# Side-chain changes in a nanobody against a bacterial transcriptional regulator

The target is an anaerobic benzoate catabolism transcriptional regulator from Coriobacteriia, or possibly one domain of it.

Target sequence: MDESRFRNTRIELGSTIKRLRVAQGLSQRKLALMIGMDYSYICNIENGRANASIDALLKIADGLGVRLRDLIP

Starting nanobody (VHH): EVQLVESGGGLVQPGGSLRLSCAASGFTFSDYFFSWVRQAPGKGLEWIGRIGILGYTAYNPSLKSLVTISRDNSKNTLYLQMNSLRAEDTATYYCAKTRVVVRGGIVKELFDYWGQGTTVTVSS

Predicted structure:
């Protein structure tokens, strides 16, 4: 069971989401409201603590103006 | 051949409303992000907002209460609804096929194709 590879990927993914959000002047709360997602889920995704569903990542990508592939490390 | 054609411009009274359309062809409309931008006479380009593939929107904060962007994928058409129009909203309005990228830590919106624009004049 090698969770370090999964954790590293989630951290990189979350870092990309955070950079895109911050560069656009969006708080986590504002992004959550925009895409109808729970604020704490966005926070956990950004910090690499959540195993985000593909649907959650699609919503985040769309709100941030990118494709899903632009979030994936 | 990619084409974006804006329409619905014209003369409108202050306080009025107007809906602009952007008809798209030559590509799979539903796969792309779109933005509206405008250019007042003698001024630079001003970003109005963006709509995503799933329909989530982002707006210029100074215009947020005045505008709504929507899309109809079955008609390959992008819309801009404008309300409470003022003289300073007089401009040529463009739709654009766009995407957001991160390069060197800087977020940029890239505009792949532009329409020719439609002119809105707000005058009593």
């Amino acid at each position: 069971m090698d969770e370090s590879r999964f954790r590293n990927t989630r951290i990189e993914l979350g870092s990309t989401i955070k950079r895109l959000r911050v560069a656009q002047g969006l708080s986590q709360r504002k992004l959550a409201l925009m895409i109808g997602m729970d604020y704490s889920y966005i926070c956990n995704i950004e910090n690499g603590r959540a195993n985000a569903s593909i649907d959650a990542l699609l919503k985040i990508a769309d709100g941030l103006g990118v494709r899903l592939r632009d979030l994936i490390p | 051949e990619v084409q974006l054609v804006e329409s619905g411009g014209g003369l409108v009274q202050p306080g009025g409303s107007l809906r602009l359309s952007c008809a798209a062809s030559g590509f799979t409309f539903s796969d792309y992000f779109f933005s509206w931008v405008r250019q007042a006479p003698g001024k630079g380009l001003e970003w109005i907002g963006r709509i995503g593939i799933l329909g989530y929107t982002a707006y210029n904060p100074s215009l947020k209460s005045l505008v709504t962007i929507s899309r109809d994928n079955s008609k390959n058409t992008l819309y801009l609804q404008m309300n409470s129009l003022r003289a300073e909203d007089t401009a040529t309005y463009y739709c654009a096929k766009t995407r957001v990228v991160v390069r060197g830590g800087i977020v940029k919106e890239l505009f792949d194709y532009w329409g020719q624009g439609t002119t809105v004049t707000v005058s009593s």

All structures and binding outcomes here are computed rather than measured. Numbering is sequential along each chain and follows no antibody scheme.

The site combines helices with a loop running from target Gly65 to Arg67. In the binder's CDR1, Asp31 hydrogen-bonds through its backbone to target Arg67, and Phe33 lies against target Asp62, Gly65 and Val66. CDR2 gathers around target Asp62, while CDR3 reaches both the loop and the helix bearing target Leu20 and Ala23.

Each variant adds one mutation to the current lead, the best design so far, and is compared with it.

## 1. V107L

Binder Val107, in CDR3, rests against target Leu20 and Ala23. With V107L, the binder is predicted to bind about as tightly, so the starting design remains the lead. Leucine keeps target Leu20 and trades Ala23 for Gln24, apparently an even exchange.

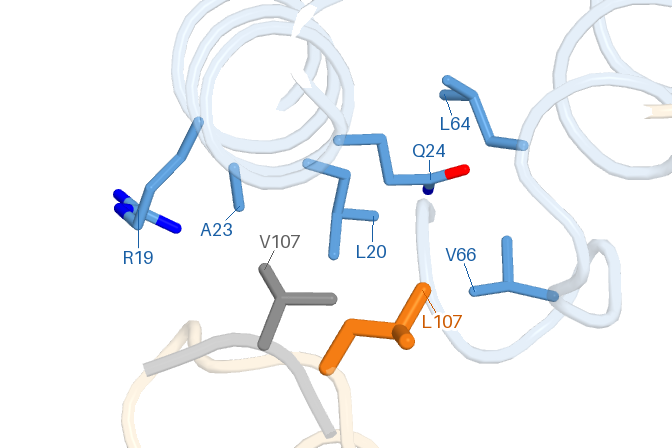
V107L, with the old side chain gray, the new one orange, and target residues including Leu20, Ala23 and Gln24 blue. In every panel, a dashed line is a polar contact in that particular model; the discussion ignores those that don't recur across predictions.

## 2. Y32S

Binder Tyr32, in CDR1, only grazes target Arg67. The model predicts improved binding for Y32S, which becomes the current lead. Serine makes no consistent contact with the target, so the contacts do not explain the gain.

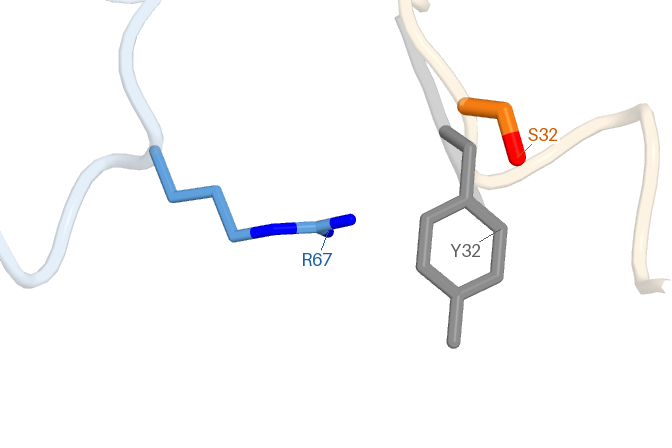
Y32S, shown with target Arg67.

## 3. V100D

Binder Val100, in CDR3, sits against target Gly65 and Val66. Predicted binding after V100D is reduced, and valine stays. Aspartate only brushes target Gly65 and Asp70, and binder Val107 loses target Ala23. A carboxylate is costly to remove from water, which probably makes it a poor substitute for a nonpolar group here.

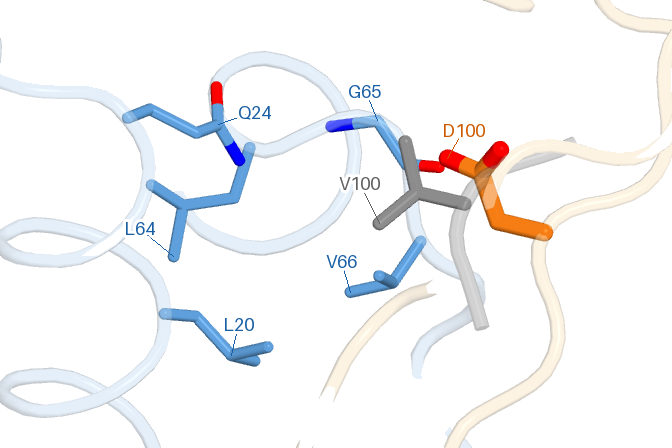
V100D, shown with target Leu64, Gly65 and Val66.

## 4. Y56W

Binder Tyr56, in CDR2, lies against target Met34, Ile35, Lys59 and Asp62. Its hydroxyl hydrogen-bonds to the Ile35 backbone, and its own backbone to Asp62. With Y56W in place, modelled binding is far weaker than for the current lead, and the mutation is dropped. No reliable bound arrangement emerges, so it is only an inference that the larger indole does not fit.

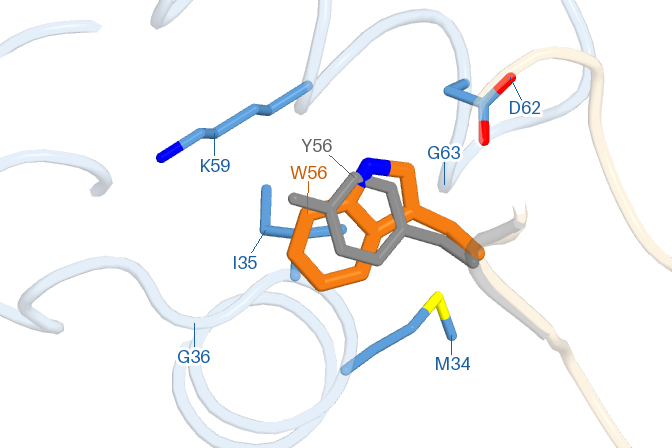
Y56W laid onto the earlier design's pose, with target Met34, Ile35, Lys59 and Asp62.

## 5. Y56F

Y56F removes the hydroxyl that links binder Tyr56 to the backbone of target Ile35. With this mutation, the binder is expected to bind about as tightly, and the lead keeps tyrosine. Phenylalanine preserves the packing against target Met34, Ile35, Lys59 and Asp62, along with the backbone bond to Asp62. The ring seems to matter more than the hydroxyl.

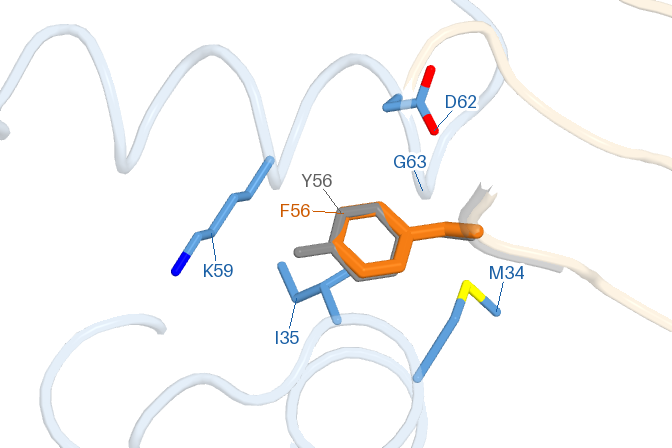
Y56F, shown with target Met34, Ile35, Lys59 and Asp62.

## 6. R50G

Binder Arg50, in CDR2, hydrogen-bonds to target Gln24 and the Gly63 backbone, and leans on Gly65. The model predicts severely impaired binding for R50G, so arginine stays. The variant cannot be placed on the target with confidence. Glycine has no side chain, and the loss of arginine's long reach and hydrogen-bond donors is the likely cause.

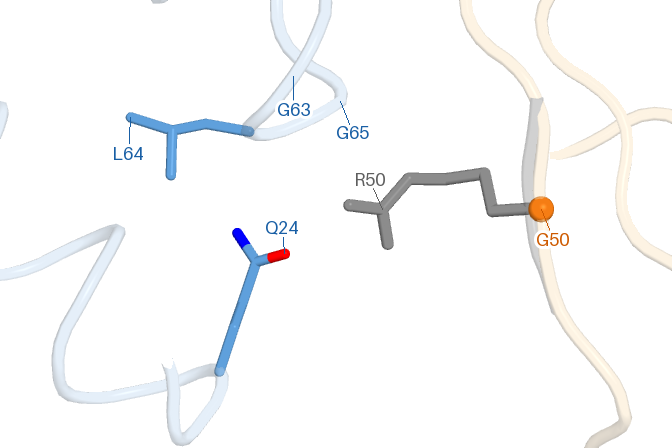
R50G laid onto the earlier design's pose, with target Gln24, Gly63 and Gly65.

## 7. R50Y

R50Y puts an aromatic ring where binder Arg50 meets target Gln24, Gly63 and Gly65. Computed binding after this mutation is sharply reduced, and the lead is unchanged. Again the bound arrangement is uncertain. Bulk alone appears insufficient, perhaps because a rigid phenol cannot reproduce the hydrogen bonds of a guanidinium group on a flexible arm.

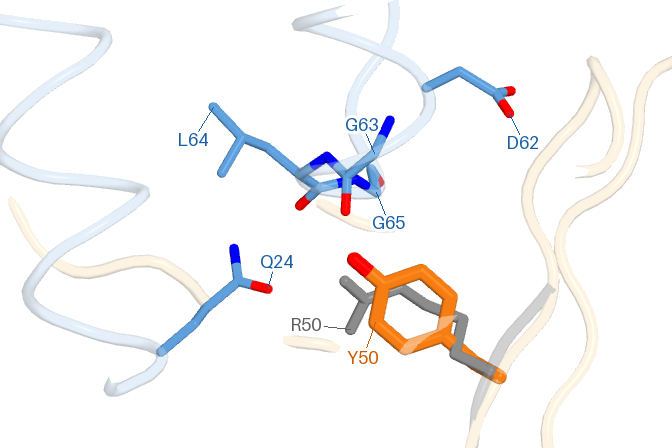
R50Y laid onto the earlier design's pose, with target Gln24, Gly63 and Gly65.

## 8. A58L

Binder Ala58, in CDR2, just reaches target Met34. With A58L in place, predicted binding is far stronger than for the current lead, and the mutation is carried forward with Y32S. Leucine settles against target Leu26 and Met34, although binder Tyr56 loses its backbone bond to target Asp62. The longer side chain probably buries a hydrophobic patch that alanine's methyl group leaves open.

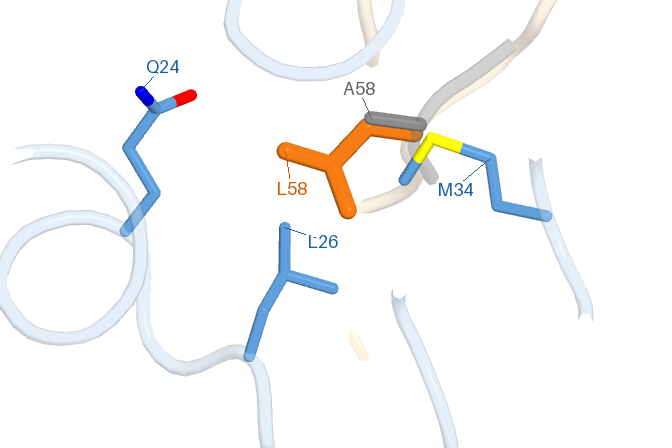
A58L, shown with target Gln24, Leu26 and Met34.

## 9. K108S

Binder Lys108, in CDR3, has no lasting contact with the target. With K108S, the binder is predicted to bind about as tightly, and the mutation is not kept. Serine also finds no steady partner, which suggests that the position contributes little. Elsewhere, binder Ile53 gains contact with target Arg67 without evident benefit.

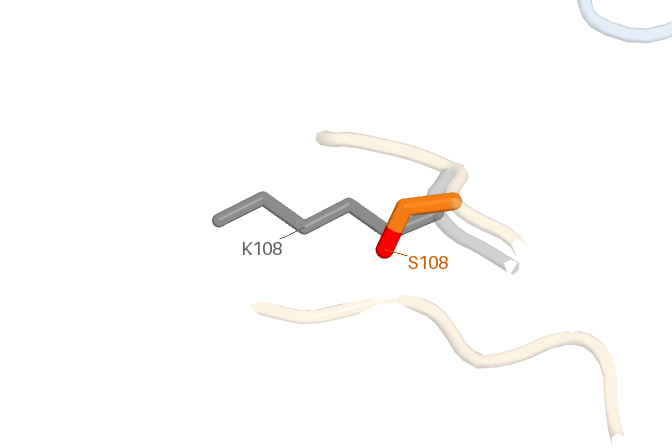
K108S, with no target residue near enough to be drawn.

## 10. G52D

Binder Gly52, in CDR2, lightly touches target Asp62. The model predicts greatly impaired binding for G52D, so glycine stays. There is no dependable structure of this complex. Plausibly, the added carboxylate repels target Asp62 and crowds the place where the CDR2 backbone bonds to it.

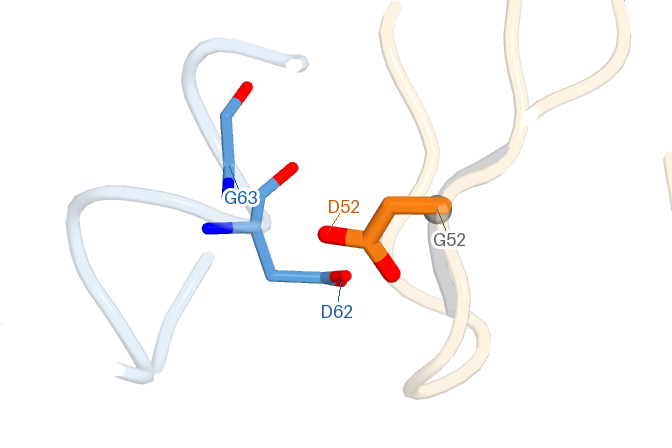
G52D laid onto the earlier design's pose, with target Asp62 and Gly63.

## 11. Y56W alongside Leu58

Y56W now enters a lead carrying A58L, where binder Tyr56 still contacts target Met34, Ile35, Lys59 and Asp62. Predicted binding after the mutation is greatly reduced, and tyrosine stays.

This time the contacts can be read. Tryptophan hydrogen-bonds to target Asp62 but loses Lys59 and the bond to the Ile35 backbone. Binder Arg50 also loses its bond to target Gly63, and binder Val107 its contact with target Arg19. The larger ring seems to disturb the interface beyond its own neighbours.

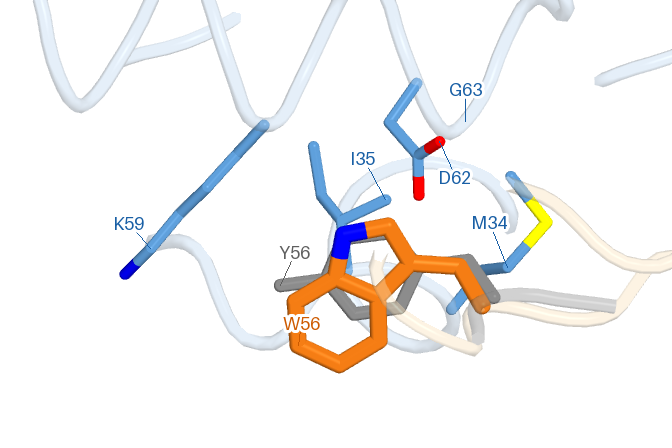
Y56W, shown with target Met34, Ile35, Lys59 and Asp62.

## 12. V100L

In the current lead, binder Val100 lies against target Gly65 and Val66 and shares a backbone-to-backbone hydrogen bond with Gly65. With V100L in place, modelled binding is weaker, so valine is retained. Leucine still touches target Gly65 but loses Val66 and the hydrogen bond, while binder Val107 loses target Arg19. Shape therefore appears to matter here as well as hydrophobicity.

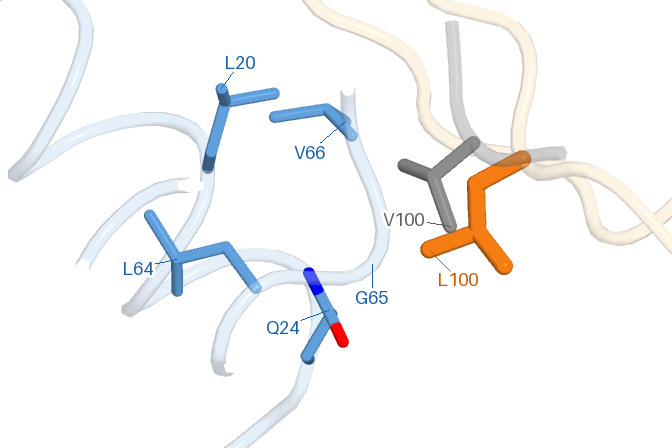
V100L, shown with target Leu64, Gly65 and Val66.

## 13. L54E

Binder Leu54, in CDR2, rests on target Lys59 and Asp62 and bonds to Asp62 through its backbone. With L54E, the binder is expected to bind far less tightly, and leucine stays. Glutamate keeps the contacts with target Asp62 but loses Lys59, despite their opposite charges. Binder Tyr56 also loses its bond to target Ile35. Repulsion from target Asp62 is a likely cause, as with G52D.

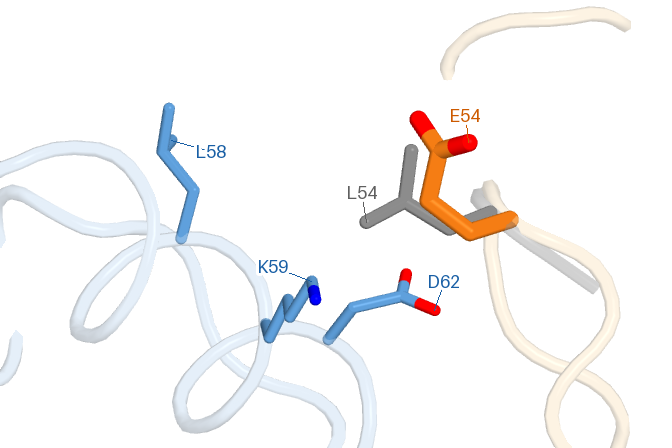
L54E, shown with target Leu58, Lys59 and Asp62.

## 14. G105I

Binder Gly105, in CDR3, skims target Arg19. The model predicts essentially unaltered binding for G105I, and the lead keeps glycine. Isoleucine's contact with target Arg19 is just as marginal. Binder Ile53 gains target Arg67 while binder Val107 loses target Arg19. Added hydrophobic bulk presumably offers little unless it is buried against the target.

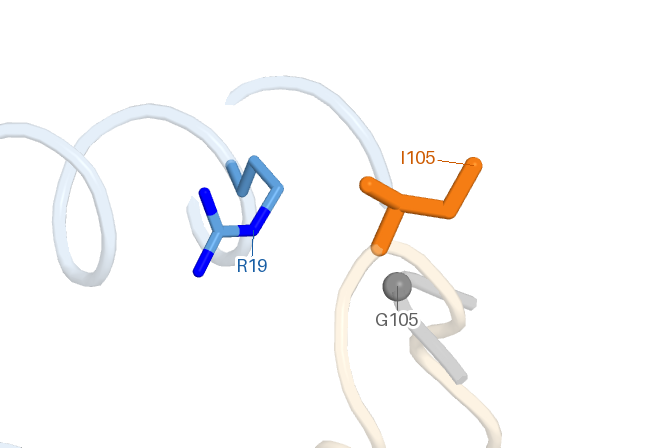
G105I, shown with target Arg19.

## 15. Y56L

Y56L replaces the binder ring that lies against target Met34, Ile35, Lys59 and Asp62 with a branched aliphatic group. Computed binding after this mutation is much reduced, so tyrosine stays. Leucine gains contact with target Gly63 and a backbone bond to Asp62, but loses Met34 and the bond to Ile35. Since phenylalanine also lacks that last bond, the missing flat ring is the likelier explanation.

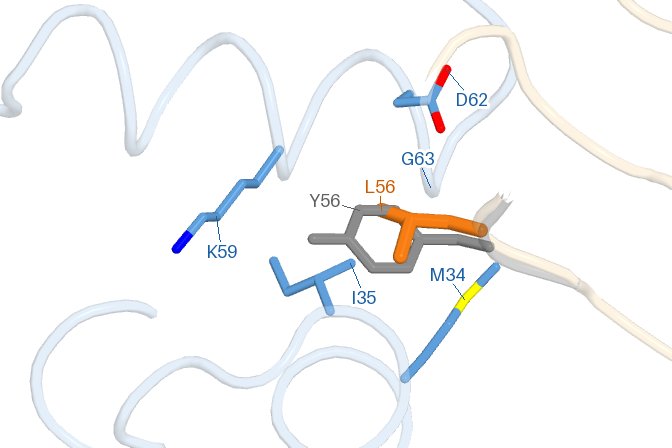
Y56L, shown with target Met34, Ile35, Lys59, Asp62 and Gly63.

## 16. V102L

Binder Val102, in CDR3, touches target Leu20. With V102L in place, predicted binding is stronger than for the current lead, and this variant takes over. Leucine lies against target Arg19 instead of Leu20. Its extra length may let it use the nonpolar stem of arginine as a packing surface.

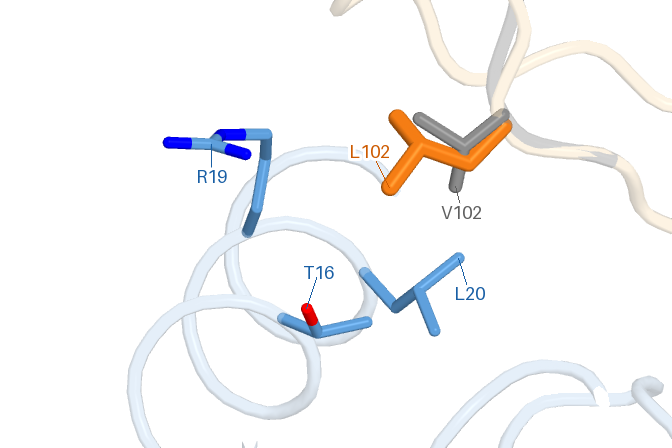
V102L, shown with target Thr16, Arg19 and Leu20.

## 17. V100Y

Binder Val100 still contacts target Gly65 and Val66, with its backbone bonded to that of Gly65. With V100Y, the binder is predicted to bind far less tightly, and valine stays. Tyrosine keeps the Gly65 contacts and reaches target Gln24 but loses Val66, while binder Arg50 no longer rests on target Gly65. Aspartate, leucine and tyrosine all give up target Val66, which suggests that valine's compact fit there is important.

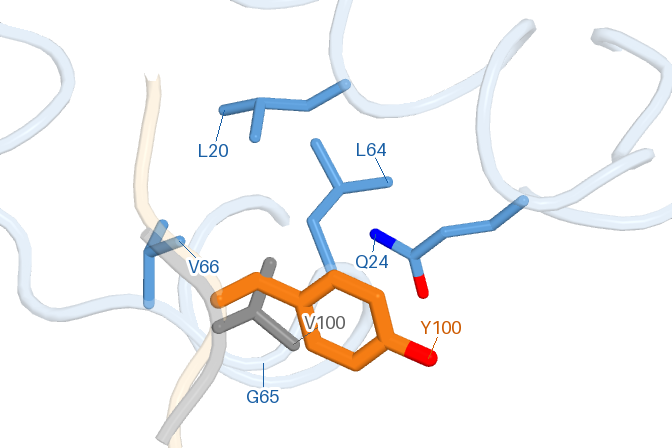
V100Y, shown with target Gln24, Gly65 and Val66.

## The final design

The best design of the series carries Y32S, A58L and V102L. It is predicted to bind far better than the start, and its interface is modelled with confidence.

Final sequence: EVQLVESGGGLVQPGGSLRLSCAASGFTFSDSFFSWVRQAPGKGLEWIGRIGILGYTLYNPSLKSLVTISRDNSKNTLYLQMNSLRAEDTATYYCAKTRVVLRGGIVKELFDYWGQGTTVTVSS

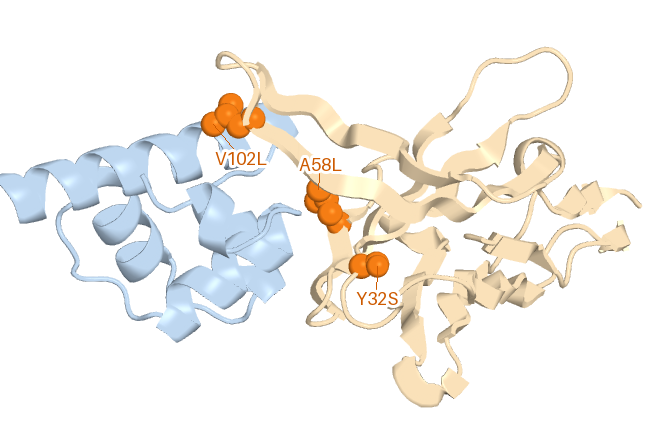
The whole final complex, with the target pale blue, the binder pale orange, and side chains that differ from the start as orange spheres.

## What this target wants from a binder

In CDR2, the predictions favor arginine at position 50 to bond with target Gln24 and Gly63, and a single aromatic ring at 56, either tyrosine or phenylalanine. Leucine at binder position 58, covering target Leu26 and Met34, gives the largest predicted gain. Near target Asp62, binder Gly52 and Leu54 are strongly preferred to the acidic replacements tried.

In CDR3, they favor compact valine at 100 against target Gly65 and Val66, leucine at 102 against target Arg19, and valine or leucine at 107. Positions 105 and 108 tolerate the changes tried.

In CDR1, serine is favored over tyrosine at 32 for reasons the contacts leave open. Binder Phe33 and Asp31 also contact the target, the latter through a salt bridge to Arg67 in the final model, but neither is varied. The effect of binder Lys64 lying near the like charge of target Lys30 is also untested.

The predictions argue against acidic side chains beside target Asp62, replacing binder Arg50, enlarging or removing the ring at 56, and adding bulk or negative charge at 100.